# Reshaping a minibinder for V-type proton ATPase subunit G

The surface this binder covered was long and mostly helical, with charged side chains running alongside patches of greasy and aromatic ones. It belonged to V-type proton ATPase subunit G from Sordariomycetes fungi.

Target sequence: MSAQNSAGIQQLLNAEQDASKIVQKAREYRTKRVREARDEAKQEIADYKAKKEEEYKKFEAEHSKGNEQAEVEANQEAEKQIKSIQEAGKKGQAQVIKNLLSAVFDVNPVPPTKS

The starting design was a 72-residue minibinder with two helices joined by a loop.

Starting sequence: SILKKILIKVLIKLFPELVSKLFSAVDNRLAKLEKKGKKVSPEYIEKVYEVLIRIIKKLSKILDKEVEKILN

Each variant was built from the best design so far, called the reference, and compared with it. Every structure and every shift in binding below was computed, and none was measured.

## I53F

Binder I53, in the second helix, rested against target A41. With phenylalanine there, the binder was predicted to bind less tightly. The variant could not be placed reliably on the target; perhaps the ring needed more room than the site offered.

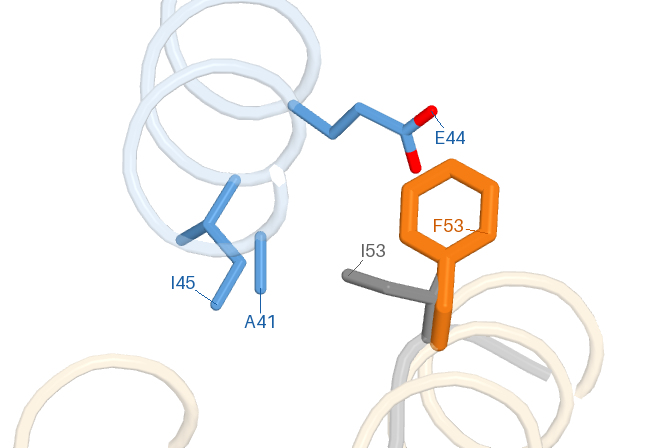
I53F beside target A41, E44 and I45, with the old side chain in gray, the new one in orange and the target's residues in blue. Here and below, any dashes link polar atoms that lie close in one sampled model; a bond that most other predictions lack is treated as absent in the text.

## K57Y

Binder K57, a turn further along, had no steady partner. Tyrosine left the binder with a weaker predicted grip. No dependable complex emerged, so the contacts did not explain the loss.

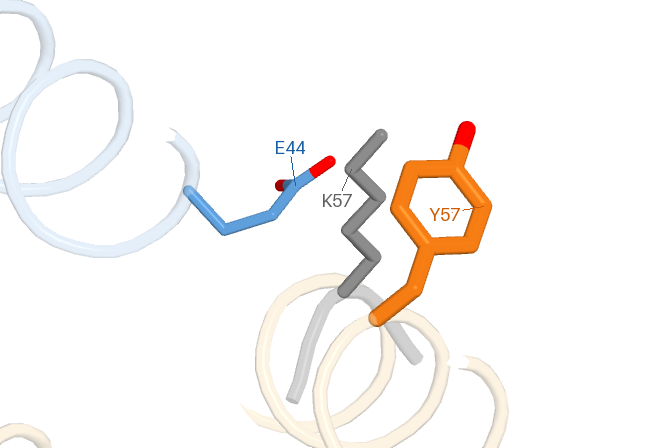
K57Y near target E44.

## K5M, V19M and D64L

Binder K5 and D64 formed salt bridges with target E71 and K52, respectively, while binder V19 touched target I45. My read of the prediction: probably a loss in affinity. The bound arrangement was uncertain. Removing the charge pairs may have hurt, but no change was tested alone.

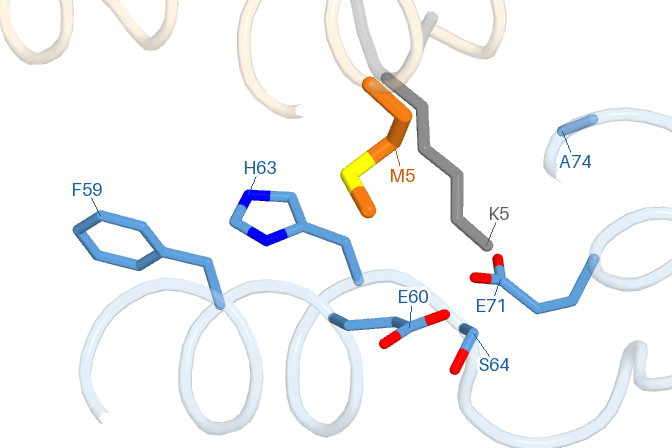
K5M among target F59, E60, H63 and E71.

## K13P, V40N and Y49H

Binder K13 grazed target E79 and I82, loop residue V40 had no regular partner, and binder Y49 lay against target A37. This variant was computed to bind less tightly than the reference, with no clear placement. Proline may have disrupted the first helix, though the other changes could also have contributed.

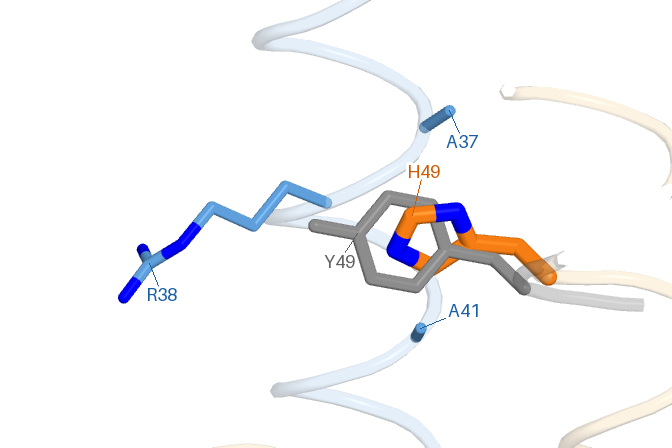
Y49H beside target A37, R38 and A41.

## A25N, V51N and K57L

Binder A25 touched target L101, binder V51 met target V104 and V107, and binder K57 had no settled contact. With these changes, the modelled binder appeared to hold less tightly. Its position was unresolved, but short, polar asparagines plausibly suited that greasy patch poorly.

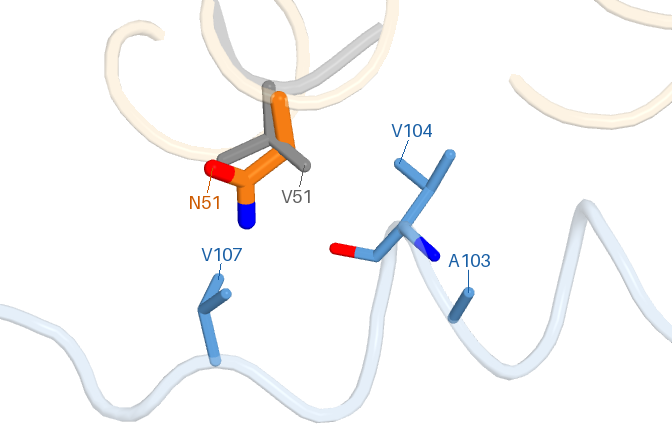
V51N beside target A103, V104 and V107.

## K57E and L71D

Neither K57 nor L71, both in the binder's second helix, touched the target consistently. Making both acidic left predicted binding weaker. No reliable complex showed why, though the added negative charge might have been unwelcome near the target's glutamates.

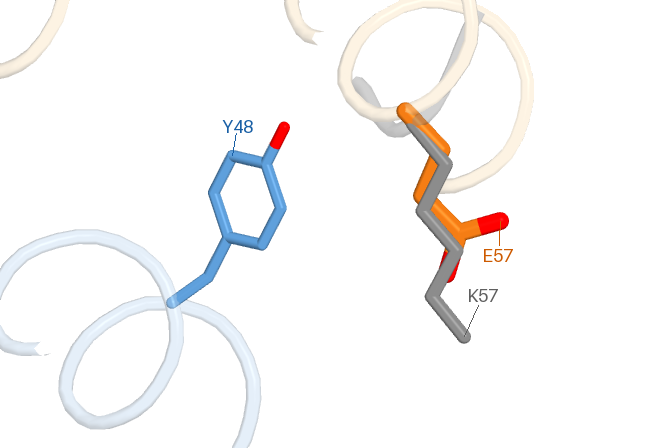
K57E near target Y48.

## I8E

Binder I8, in the first helix, leaned on target Y56. My read on glutamate here: probably no real difference in predicted affinity. E8 lay against target K52 but also near the like charge of target E55. Binder I2, I6 and L7 picked up contacts, possibly offsetting that repulsion. The starting design remained the reference.

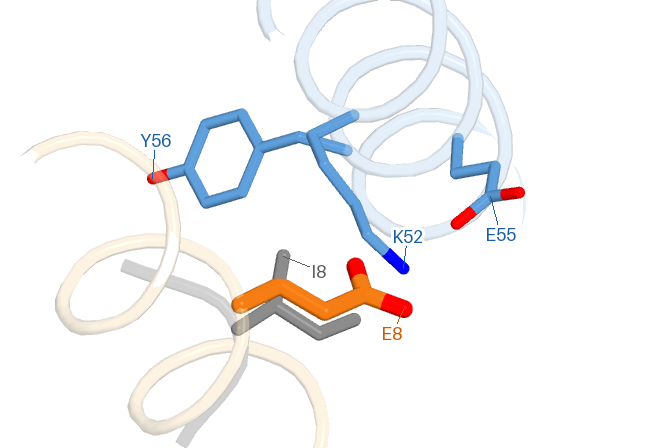
I8E among target K52, E55 and Y56.

## L52M and D64Q

Binder L52 only brushed target V104, while binder D64 paired with target K52. The variant was predicted to bind less tightly than the reference and had no trustworthy bound structure. Glutamine could not preserve the salt bridge, a plausible cost that could not be separated from the effect of L52M.

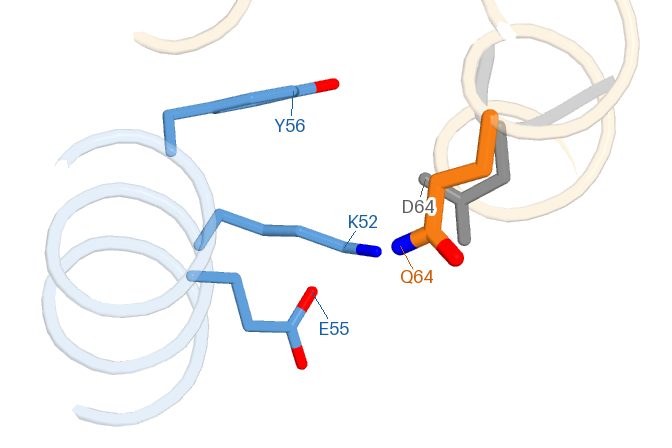
D64Q near target K52, E55 and Y56.

## K13V

Binder K13, at the fringe of target E79 and I82, now changed alone. With valine, the binder appeared to bind more tightly in the model, and this became the reference.

V13 merely skimmed target Q86. Elsewhere, binder D64 gained a hydrogen bond to target Y48 and a salt bridge to target K51, while binder R29 left target L101. The benefit may therefore have come indirectly, through a shift in how the binder sat.

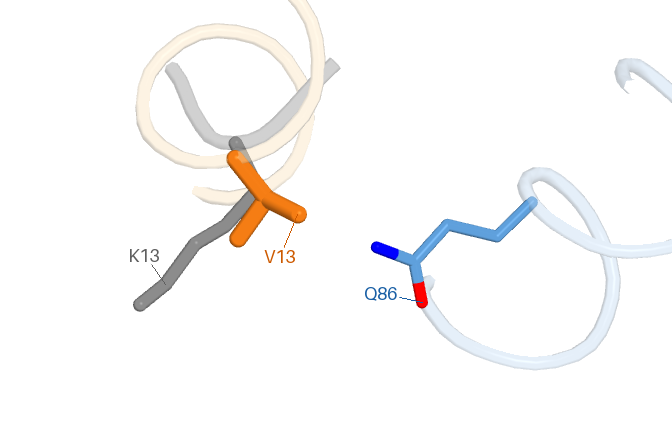
K13V near target Q86.

## V10W

Binder V10 nestled against target I82 and I85. Tryptophan left the binder with far weaker predicted binding and no credible placement. The likeliest reading was that a spot fitted to valine could not take so large a ring.

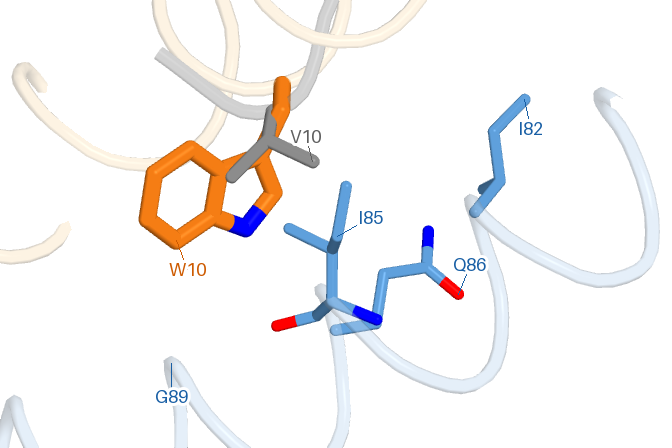
V10W among target I82, I85, Q86 and G89.

## I12Q

Binder I12 lay against target K49, K52 and E53. My read on glutamine: computed affinity was probably about the same. Q12 kept the contact with target K52 and hydrogen-bonded to target E53 and the K49 backbone, while binder D64 lost its bridge to target K51. The new bonds may only have repaid the cost of taking polar groups out of water. The change was not kept.

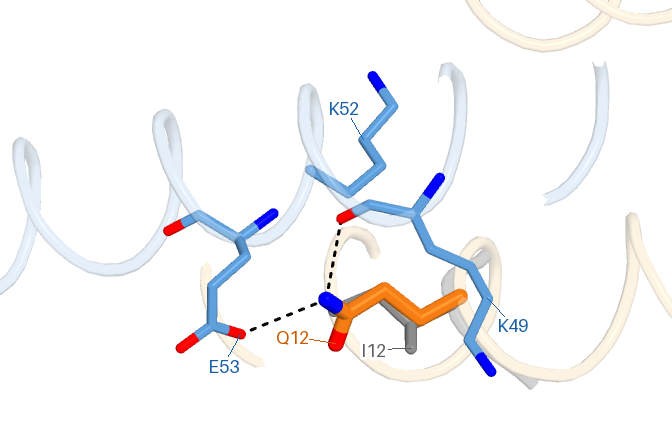
I12Q beside target K49, K52 and E53.

## K4I, I8M and K9Q

In the first helix, binder K4 touched target F59, and binder I8 touched target K52 and Y56. Binder K9 met target Y56 and I82 and formed a salt bridge with E79. This variant was predicted to bind far less tightly than the reference, and its position was uncertain. Losing that charge pair while reshaping the contacts with the target's aromatic rings may have been too disruptive.

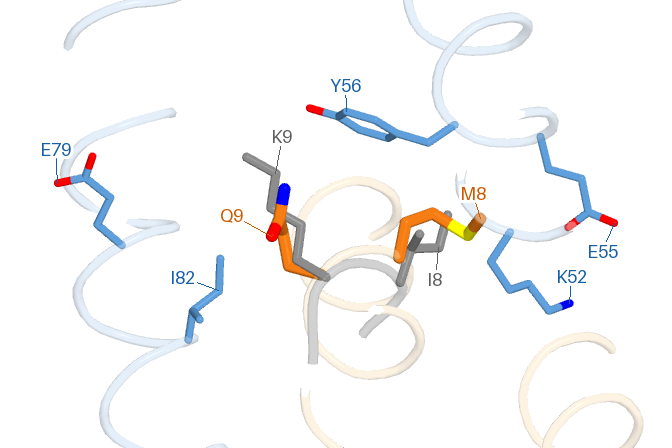
K9Q and I8M near target K52, E55, Y56, E79 and I82.

## V51K and S60K

In the second helix, binder V51 sat against target V104 and V107, and binder S60 against target Y48. With lysine at both positions, the binder was expected to bind more tightly, and both changes joined the reference.

Binder K51 still touched target V104 and hydrogen-bonded to the backbone of A103. Binder K60 kept target Y48 and added a salt bridge to E44, while binder K5 gained a hydrogen bond to target N75. Lysine's carbon stem probably preserved packing as its tip reached polar partners, though either change might have supplied the gain.

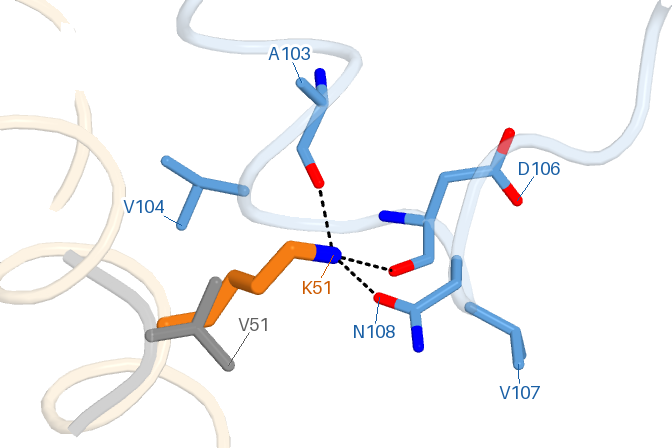
V51K beside target A103, V104 and V107.

## K5R and R29E

Binder K5 touched target Y56 and F59, paired with E71 and hydrogen-bonded to N75. Binder R29 rested on target F105. Together, the changes left modelled binding weaker, and they were dropped.

R5 kept the links to target E71 and N75 and added a hydrogen bond to Y56, trading F59 for A78. E29 still touched target F105. However, binder L18, L22 and I56 lost contacts, which may have outweighed any local benefit.

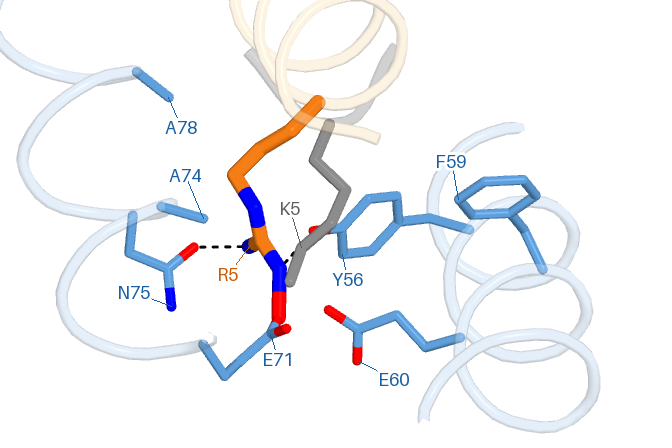
K5R among target Y56, F59, E71, N75 and A78.

## I6K

Binder I6 lay against target A78 and Q81. My read on lysine here: probably a gain in predicted affinity, making this the new reference.

K6 ran along target A78, E79 and I82, with a hydrogen bond to N75 and a salt bridge to E79. Binder L3 gained packing nearby, although binder K5 lost its links to target E71 and N75, and binder K9 left target I82. Lysine seemed to suit a patch that was part greasy and part acidic.

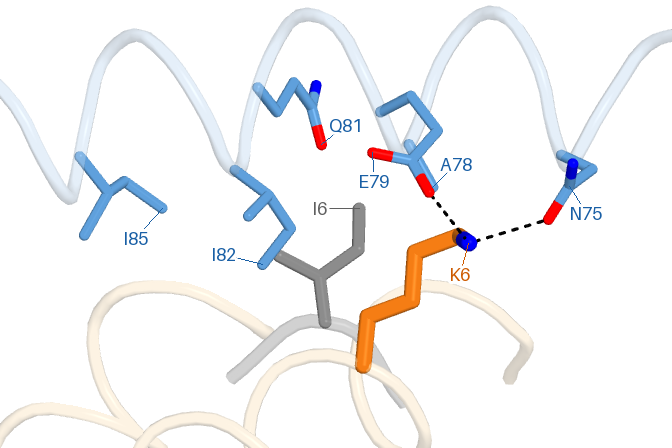
I6K among target N75, A78, E79, Q81 and I82.

## L7F, K9R and I55L

Binder L7 touched target I82, binder K9 touched target Y56, and binder I55 spanned target L100, A103 and V104. The variant was computed to bind far less tightly than the reference and was set aside.

F7 added target I85, R9 stayed on target Y56, and binder K57 gained a bridge to target E44. L55, however, retained only target L100. That lost packing was a possible cause, though the contacts did not fully explain so large a drop.

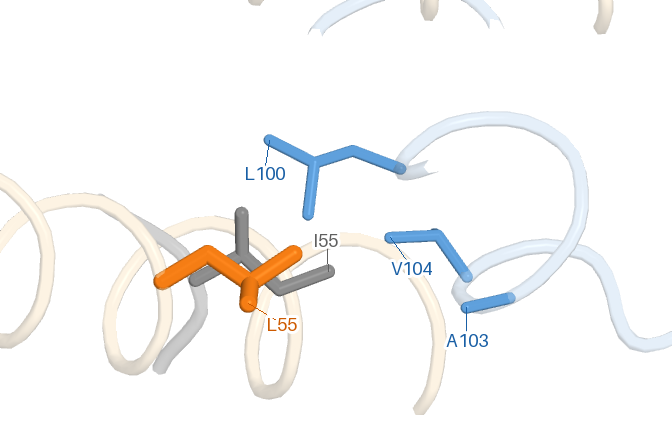
I55L beside target L100, A103 and V104.

## K5M, E46V and K57R

Binder K5 rested on target Y56 and F59, and binder E46 paired with target R33. Binder K57 by now bridged to target E40 and touched E44. With all three changes, the binder was predicted to bind more tightly, and they were carried forward.

M5 spread across target Y56, F59, E60 and H63. V46 exchanged a salt bridge for packing against target Y29, R30 and R33, and R57 bridged to both target E40 and E44. Binder I2 and L18 gained contacts, while binder E34 lost its bridge to target R30. Broader packing and arginine's wide charged tip may both have helped. K5M had also appeared in a losing combination, so it could not take the credit alone.

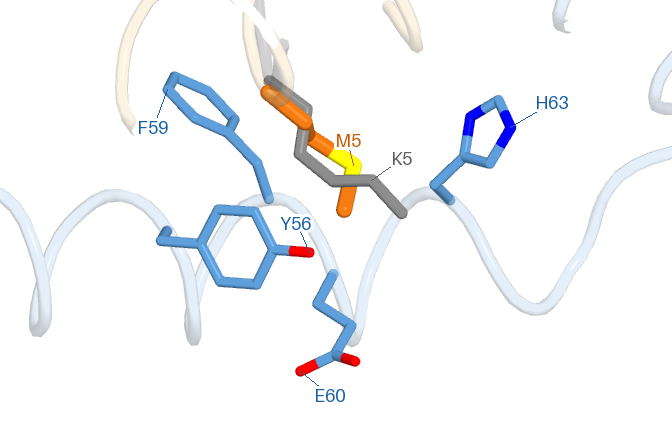
K5M among target Y56, F59, E60 and H63.

## K5M, I6K, K13V, E46V, V51K, K57R and S60K together

The best design carried these seven changes. It was predicted to bind far better than the start, with a confidently modelled interface.

Final sequence: SILKMKLIKVLIVLFPELVSKLFSAVDNRLAKLEKKGKKVSPEYIVKVYEKLIRIIRKLKKILDKEVEKILN

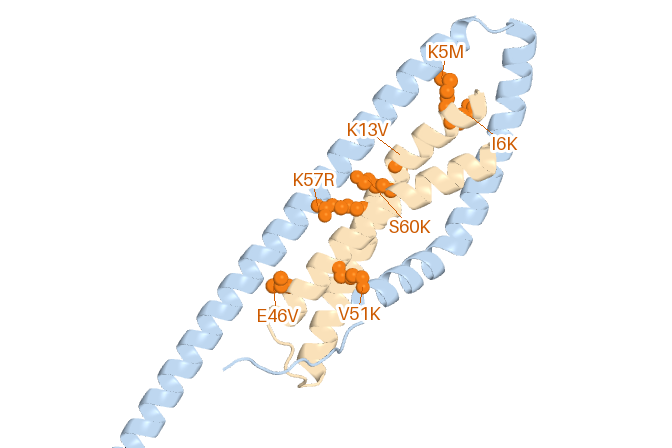
The whole final complex, with the target in pale blue, the binder in pale orange and the side chains that differ from the start as orange spheres.

What did this target want? The predictions favored keeping compact, branched hydrophobic side chains where the fit seemed close: binder V10 against target I82, binder I53 against target A37 and A41, and binder I55 against target L100, A103 and V104. Large rings at positions 10 and 53 lowered predicted affinity, and even leucine at 55 was suspect. Binder L22, A25, V26, L30 and V48 covered more of the greasy stretch from target I97 to F105, though none was tested alone.

Around that packing, the predictions favored long, positive side chains that could lie on the surface and reach an acid or a backbone oxygen. Binder K6 beside target E79 was the clearest case. Binder K51 at target A103, and binder R57 and K60 near target E44, succeeded in combinations, as did the nonpolar M5 and V46. Valine also beat lysine at peripheral position 13. Binder D64 looked worth keeping opposite target K52, since both variants that removed it fared worse.

The things to avoid, going by these predictions, were extra bulk in close-fitting sites and, less certainly, proline at position 13, asparagines against the greasy patch and added acids near the target's glutamates.